# Fitting a nanobody to a helix-turn-helix surface

A helical surface that mixes charged, polar and nonpolar side chains poses a problem of chemical matching. A binder must cover the nonpolar patches while giving each polar group it buries a partner to replace the lost water. Here the target is a helix-turn-helix transcriptional regulator from an unclassified Pseudoclavibacter, possibly just one domain of it, and the binder is a nanobody.

Target sequence: MGRPLKTMGMLGGRVATLREQRGLTQHQLAAKAHVSRSWLAQLELGKPAANVRLVMAVLDALDAHLEVNDD

Starting nanobody: QVQLVESGGGLVQAGGSLRLSCAASGAISDISAITWFRQAPGKEREFVAAVQFLDGFTTYLPSVKGRFTISRDNAKNTVYLQMSSLKPEDTAVYYCGGRSKYDSDSDDGLDYWGQGTQVTVSS

Modelled complex:
């Protein structure tokens, strides 16, 4: 069971760390997820308003996914 | 500006332990995460461990999980990498990189880098 992601800051940090772990630049990840590098950079900084469809595309490009847990 | 300085490297026998330090100075409130990387001769730089400052979440390269621990001492503005059960394949130069809270021109999102500290594990 992973740690809950309760804020955009937590989510953005996780995206950045996963990208670093995979050895990807922001440009490479953005291209793979079909978003702009600028948008990805703002996501990684935890910007408050992010399109969930695009967030899911980024996570998919990292071979990651969201889970909903109601524990 | 932020400066990162690694220390604590050295020569150690297999099975031994070392603690690396990544000391930050300057505009340290700008740092949102510290990541340790390593690079052995002739190999690409490899992610080792990271700590996110916002929530303390840590991430490890699978081959070092359980042997290495990343931690932060806020009072000293230092991130540590405690390495135990060291193996010859852990031999590398270890670098710490810092992620900024702000936009940057860096394409890897790591704006601050140290010069590295050598770790050599003899069999």
């Amino acid at each position: 069971m992973g740690r809950p992601l309760k804020t955009m800051g937590m989510l953005g940090g996780r995206v950045a760390t996963l990208r670093e772990q995979r050895g990807l630049t922001q440009h490479q990840l953005a291209a793979k997820a079909h978003v702009s590098r600028s948008w990805l950079a703002q996501l990684e900084l935890g910007k408050p308003a992010a399109n969930v469809r695009l967030v899911m595309a980024v996570l998919d490009a990292l071979d990651a996914h969201l889970e909903v847990n109601d524990d | 500006q932020v400066q990162l300085v690694e220390s604590g490297g050295g020569l150690v026998q297999a099975g031994g332990s070392l603690r690396l330090s990544c000391a930050a100075s300057g505009a340290i409130s700008d740092i949102s995460a510290i990541t340790w990387f390593r690079q052995a001769p002739g190999k690409e730089r490899e992610f080792v461990a990271a700590v996110q400052f916002l929530d303390g979440f840590t991430t490890y390269l699978p081959s070092v999980k359980g042997r290495f621990t990343i931690s932060r001492d806020n009072a000293k503005n230092t991130v540590y990498l405690q390495m135990s059960s060291l193996k010859p394949e852990d031999t590398a130069v270890y670098y710490c990189g810092g992620r900024s809270k702000y936009d940057s021109d860096s394409d890897d999102g790591l704006d601050y880098w140290g010069q590295g500290t050598q770790v050599t594990v003899s069999s």

Residues are numbered sequentially along each chain, without an antibody numbering scheme. All structures and outcomes here come from computation, and no affinity is measured. Every substitution is made in the nanobody and judged against the best design so far.

At the start, the nanobody's CDR2 loop lies against target R3, G9, M10, G13, R14 and T17. Its framework F47 rests on target T17, E20 and Q21, and T35 in CDR1 hydrogen-bonds to target E20. CDR3 reaches from this same helix across to target T25, Q26, H27, Q42 and L45.

## Design 1: K101->R

With K101->R in CDR3, predicted binding is essentially unchanged. Lysine and arginine are both long and positively charged, and each only grazes target L45. The starting nanobody remains the best design so far.

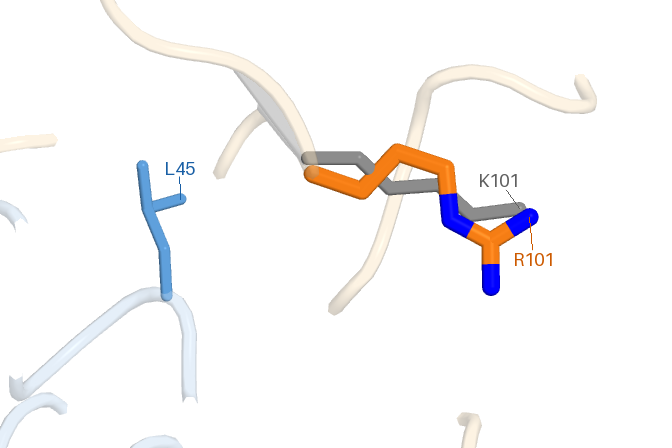
K101->R beside target L45, with the old side chain in gray, the new one in orange and target residues in blue, as in all the close-ups. The close-ups each come from a single predicted structure, whose polar contacts are dashed; the discussion ignores those that don't recur across predictions.

## Design 2: D108->G

D108->G in CDR3 leaves computed binding about level and is not kept. The aspartate hydrogen-bonds to target R19 through its backbone, so glycine can preserve that bond, and it adds another to target Q26. Elsewhere the changes are mixed: binder D103, for instance, trades a hydrogen bond to target Q42 for a salt bridge with target R37.

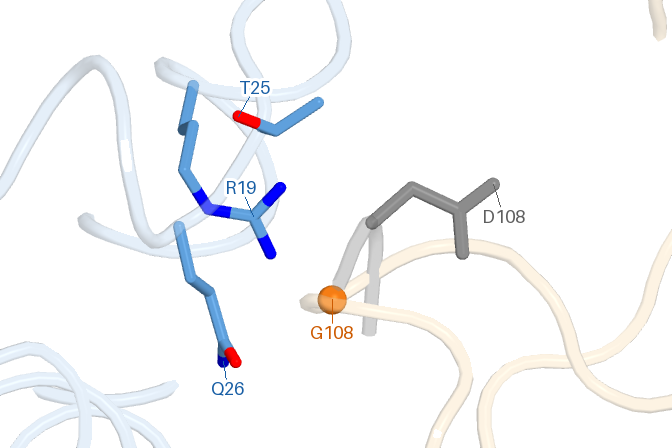
D108->G with target R19, T25 and Q26.

## Design 3: Y102->N

The modelled interface holds steady under Y102->N in CDR3, and the tyrosine stays. Either residue makes only glancing contact with target L45, which probably explains why losing an aromatic ring matters so little.

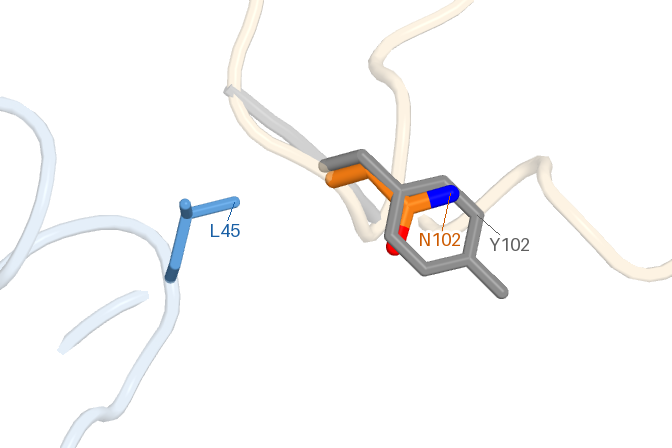
Y102->N near target L45.

## Design 4: Q52->D

Q52->D in CDR2 makes little difference to predicted binding and is set aside. Glutamine sits against target G13 and hydrogen-bonds to the backbone of target R14, whereas the shorter aspartate scarcely reaches G13, R14 or T17. The glutamine's contacts appear dispensable.

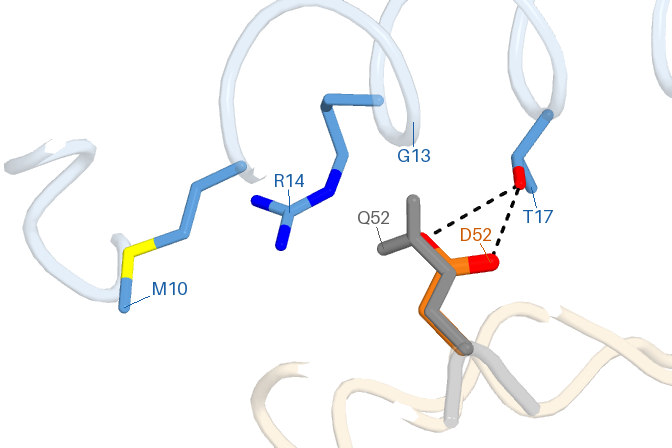
Q52->D with target M10, G13, R14 and T17.

## Design 5: R99->K

R99->K in CDR3 makes the nanobody far less likely to bind, by the model, and is rejected. Arginine lies against target A16, hydrogen-bonds to T17 and the backbone of G13, and forms a salt bridge with E20. With lysine, the model finds no reliable binding arrangement. Positive charge alone is evidently insufficient: arginine's broad guanidinium group can probably bridge partners that lysine's compact amino group cannot span.

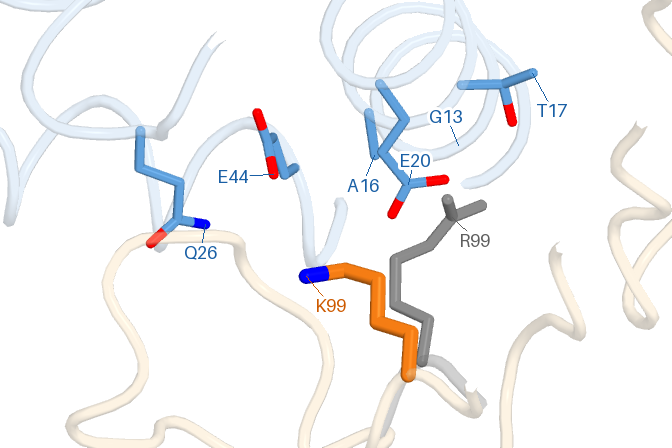
R99->K with target G13, A16, T17, E20, Q26 and E44.

## Design 6: F57->Y

Computed binding hardly moves with F57->Y in CDR2, so phenylalanine is retained. Both rings lie against target R3 and R14. Aromatic faces suit arginine side chains, and the extra hydroxyl brings no evident benefit.

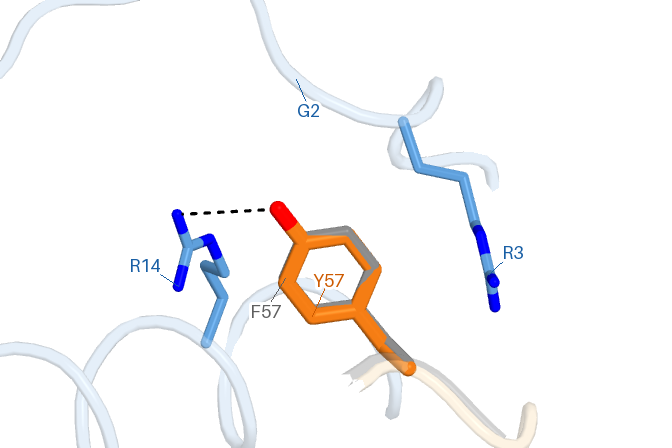
F57->Y with target G2, R3 and R14.

## Design 7: D107->E

D107->E in CDR3 is predicted to bind about as well as the best design so far and is not adopted. The longer glutamate loses the aspartate's hydrogen bonds to target T25 and H27, along with its packing against H27. It keeps the packing against T25 and a bond between its backbone and that of target Q26. Binder D103 again switches from target Q42 to R37, so this loop seems able to exchange polar contacts at little cost.

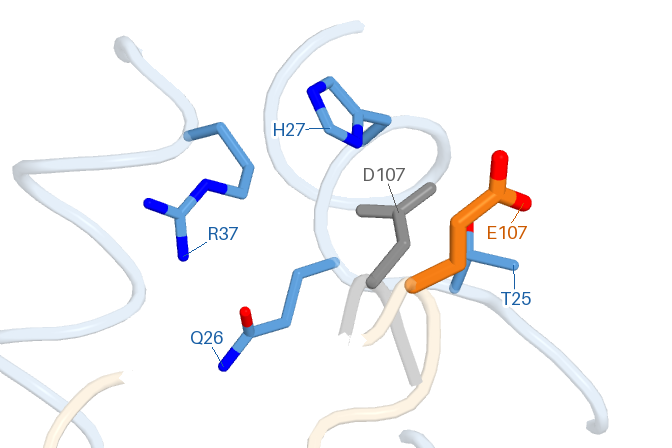
D107->E with target T25, Q26, H27 and R37.

## Design 8: D105->G

With D105->G in CDR3, computed binding goes up, making this the best design so far. The aspartate has no consistent target contact, and glycine merely brushes target R37. Nearby, binder D103 leaves target Q42, forms a salt bridge with R37 and settles against A41.

That salt bridge also appears in designs 2 and 7 without benefit, so it is unlikely to be the whole explanation. Glycine allows backbone shapes that other residues resist, and it may let the loop fit more comfortably.

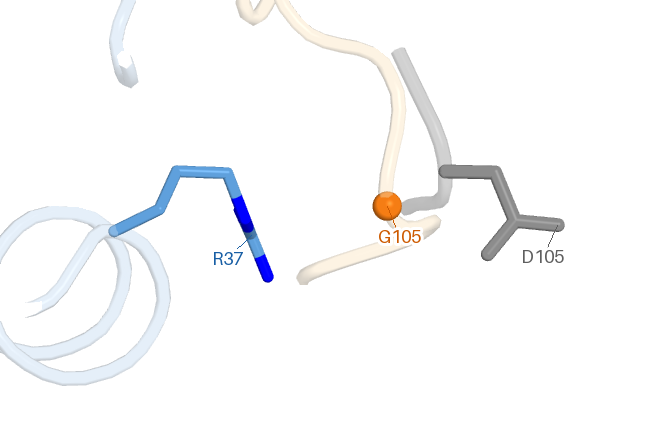
D105->G beside target R37.

## Design 9: L54->F

L54->F in CDR2 is predicted to destabilize the complex and is dropped. Leucine fits against target G9 and M10, but phenylalanine keeps only M10. A new salt bridge between binder D55 and target R3 does not compensate. The shallow surface at a helical glycine may suit a branched side chain better than a rigid ring.

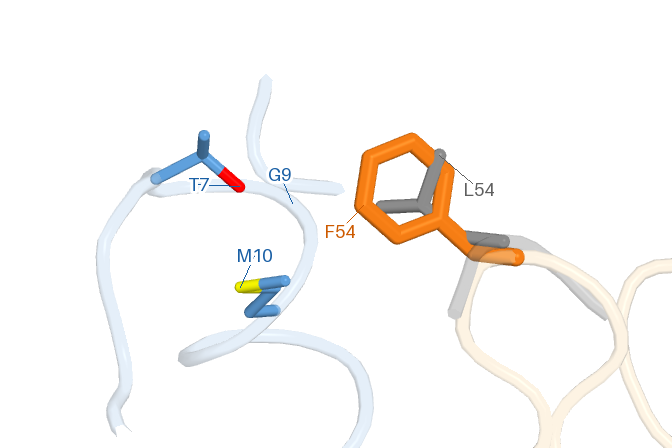
L54->F with target T7, G9 and M10.

## Design 10: R99->F

The modelled interface deteriorates sharply with R99->F in CDR3, so arginine stays. Phenylalanine can supply neither the hydrogen bond to target T17 nor the salt bridge with E20, and no dependable pose emerges. Together with the lysine result, this suggests that the site needs arginine's combination of charge, reach and hydrogen-bonding geometry.

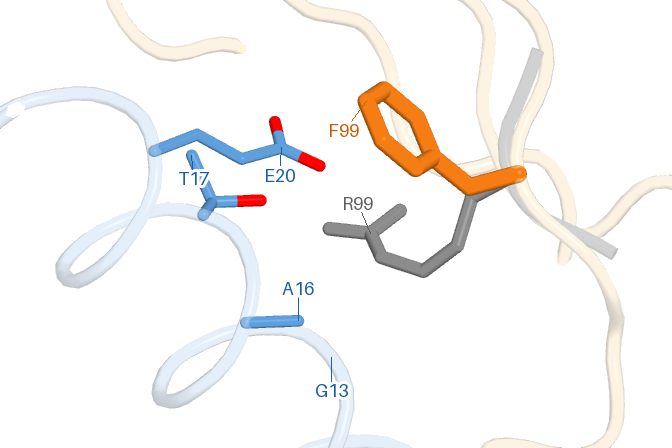
R99->F, with the variant laid onto the earlier design's pose, beside target G13, A16, T17 and E20.

## Design 11: D55->Y

The design carrying D55->Y in CDR2 is predicted to bind more weakly and is discarded. Tyrosine preserves the backbone hydrogen bond to target R3 and the packing against M10, but cannot form the aspartate's salt bridge with R14. Binder L54 also loses target M10. New contacts from binder F57 to target L5 and M10, and from binder T59 to target R14, apparently fail to make up for these losses.

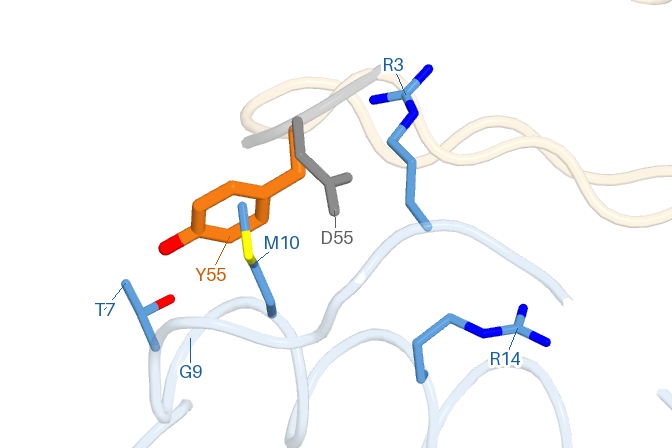
D55->Y with target R3, T7, G9, M10 and R14.

## Design 12: D55->S

Computed binding goes down steeply with D55->S, and the aspartate is kept. Serine still touches target M10 but loses both the salt bridge with R14 and the backbone bond to R3. Binder F57 and T59 gain the same contacts as with tyrosine, while binder L54 comes away from both target G9 and M10.

Both replacements remove the negative charge, pointing to the salt bridge as important. The wider loosening of CDR2 may explain why serine costs more.

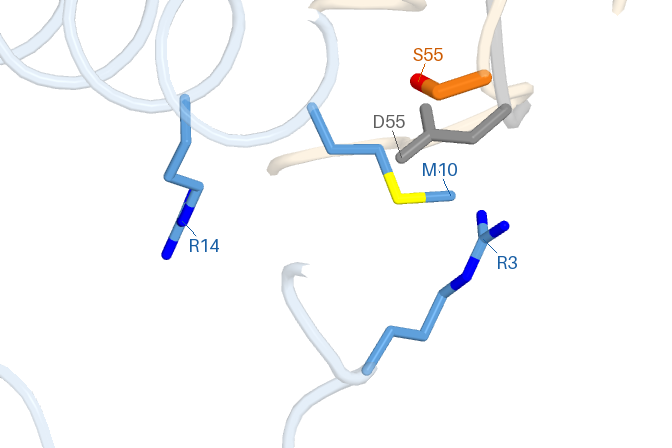
D55->S with target R3, M10 and R14.

## Design 13: D111->R

D111->R in CDR3 is predicted to stabilize the complex and joins D105->G in the best design so far. Neither residue makes a lasting contact with the target, and binder D103 actually loses its contacts with target R37 and A41. The contacts do not explain the gain, although reversing a charge could alter the loop's preferred shape.

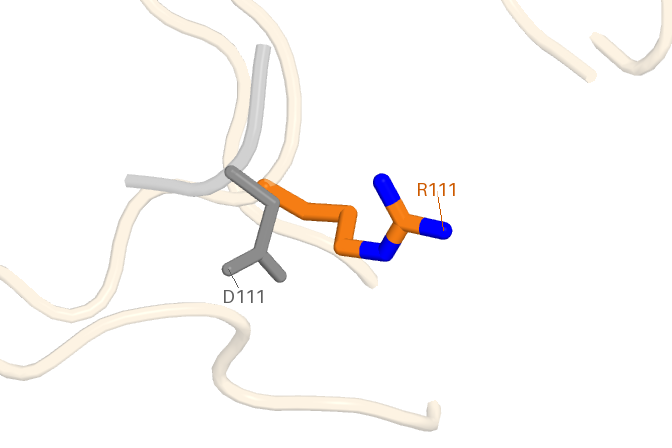
D111->R, with no target residue close enough to be drawn.

## Design 14: S100->W

S100->W in CDR3 makes binding less likely, by the model, and is not carried forward. Despite its bulk, tryptophan only skims target L45, as serine does. Binder D103 regains target R37 and A41, so the contacts offer no clear cause for the decline. A large ring next to binder R99 may be awkward for the loop to accommodate.

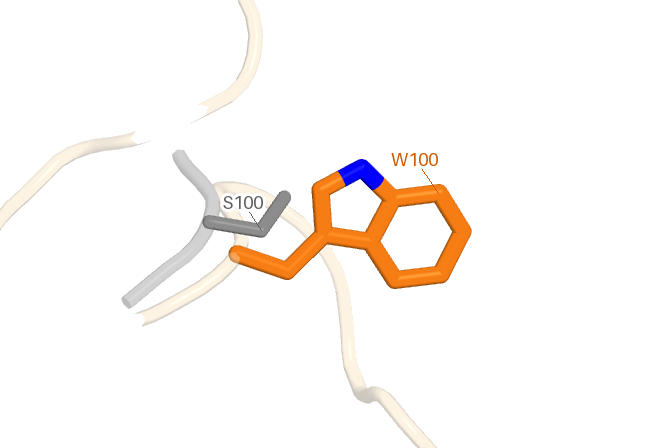
S100->W, with no target residue near enough to be shown.

## Design 15: Q52->L

Predicted binding stays much the same with Q52->L in CDR2, and glutamine remains. Leucine gives up hydrogen bonds to target T17 and the backbone of R14, but packs against G13 and T17. Binder F37 gains contact with target E20, while binder F57 and T59 lose target R3 and T17, respectively. With amide, acidic and nonpolar side chains faring alike, this position looks permissive.

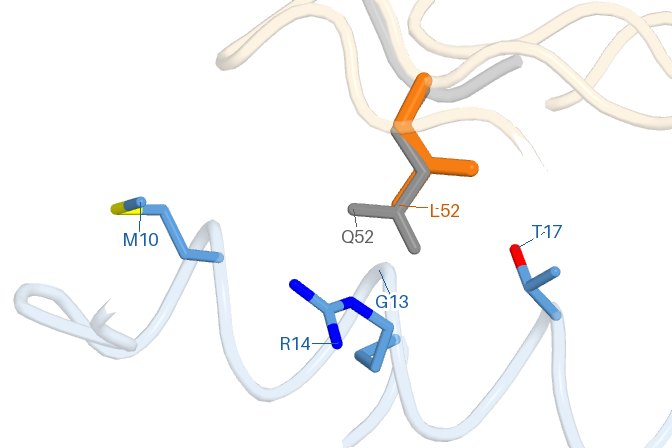
Q52->L with target M10, G13, R14 and T17.

## Design 16: D103->Y

The modelled interface improves with D103->Y in CDR3, which enters the best design so far. In the preceding best, the aspartate does little more than graze target L45. Tyrosine lies against target S38 and A41, whose small side chains plausibly leave room for a ring on the helix surface.

The rest of the loop adjusts. The backbones of binder S104 and G105 hydrogen-bond to target R37, and binder D108 moves against target T25, while binder D107 releases T25 and its backbone bond to Q26. The gain may reflect both the ring's packing and this new seating.

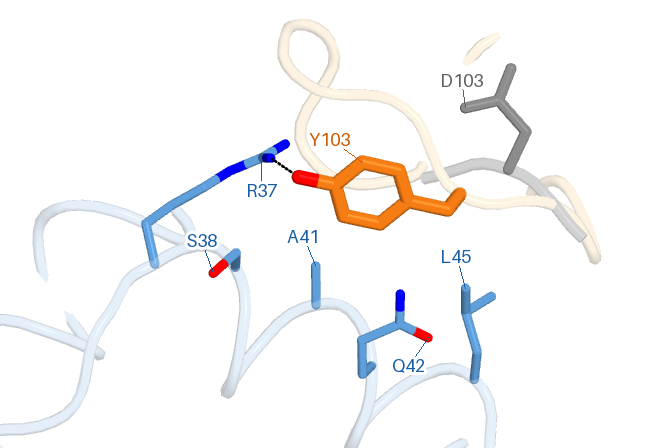
D103->Y with target R37, S38, A41, Q42 and L45.

## Design 17: F57->I

F57->I in CDR2 lowers computed binding and is not retained. Isoleucine keeps contact with target R3 but loses R14. Binder T59 picks up target R14 and Q21, and binder Y103 shifts from target S38 toward L45. Binder R99 and G105 also lose hydrogen bonds to target G13 and R37, respectively. Since tyrosine is tolerated here, a flat aromatic face seems to be the useful feature.

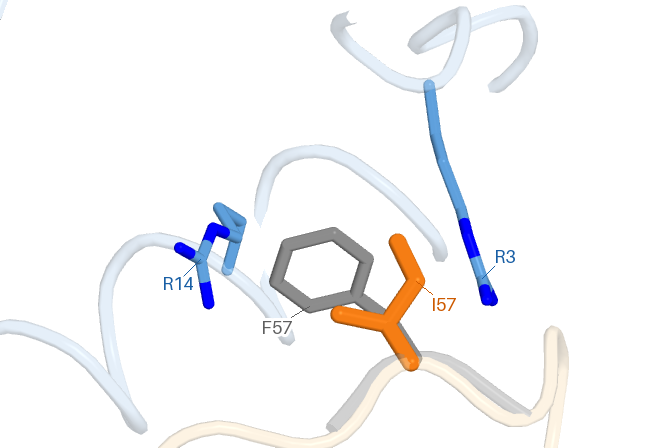
F57->I with target R3 and R14.

## Design 18: K101->R

K101->R, now made in the altered CDR3, is predicted to weaken binding, so lysine stays. Both side chains again only graze target L45. This time binder D108 loses target T25 and Q26, and binder D107 takes them back, partly undoing the arrangement seen with Y103. A substitution that is neutral in design 1 can thus become costly, perhaps because the loop now sits differently.

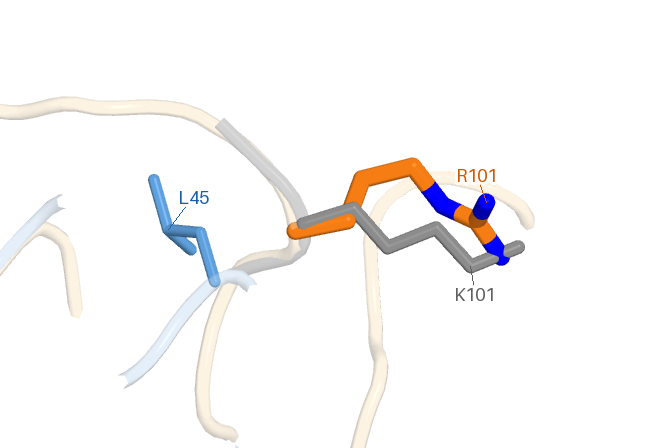
K101->R beside target L45.

## What the target asks of a binder

The best design overall is design 16, which combines D105->G, D111->R and D103->Y. It is predicted to bind much more tightly than the starting nanobody, and its interface is modelled with confidence.

Final nanobody: QVQLVESGGGLVQAGGSLRLSCAASGAISDISAITWFRQAPGKEREFVAAVQFLDGFTTYLPSVKGRFTISRDNAKNTVYLQMSSLKPEDTAVYYCGGRSKYYSGSDDGLRYWGQGTQVTVSS

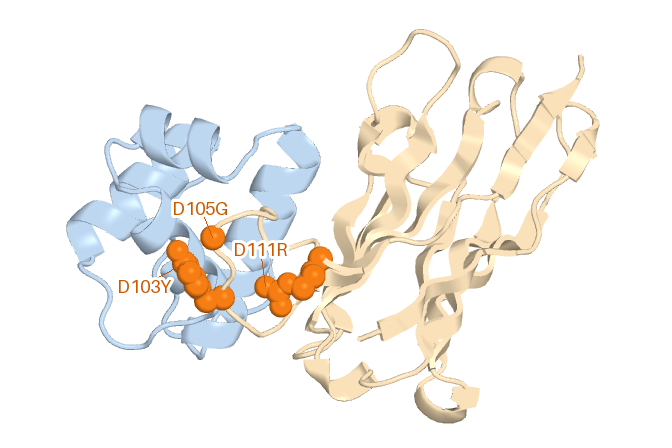
The whole final complex, with the target in pale blue, the binder in pale orange and side chains that differ from the start as orange spheres.

The predictions favor an interface anchored by two charged binder residues: arginine at 99, engaging target G13, A16, T17 and E20, and aspartate at 55, paired with target R14. Around them, they favor leucine at 54 against target G9 and M10, and an aromatic ring at 57 against target R3 and R14. Binder T35, F47 and L110 also meet target E20, but their importance is untested.

In CDR3, the model prefers tyrosine at 103 over target S38 and A41, glycine at 105 beside target R37 and, for reasons the contacts do not reveal, arginine at 111. Binder position 52 accepts varied chemistry. Positions 102, 107 and 108 each tolerate the substitution tried, though only in the starting loop.

The predictions argue most strongly against replacing binder R99, even with lysine, and against removing the charge of D55. They also disfavor phenylalanine at 54, isoleucine at 57, tryptophan at 100 and, once CDR3 is remodelled, arginine at 101.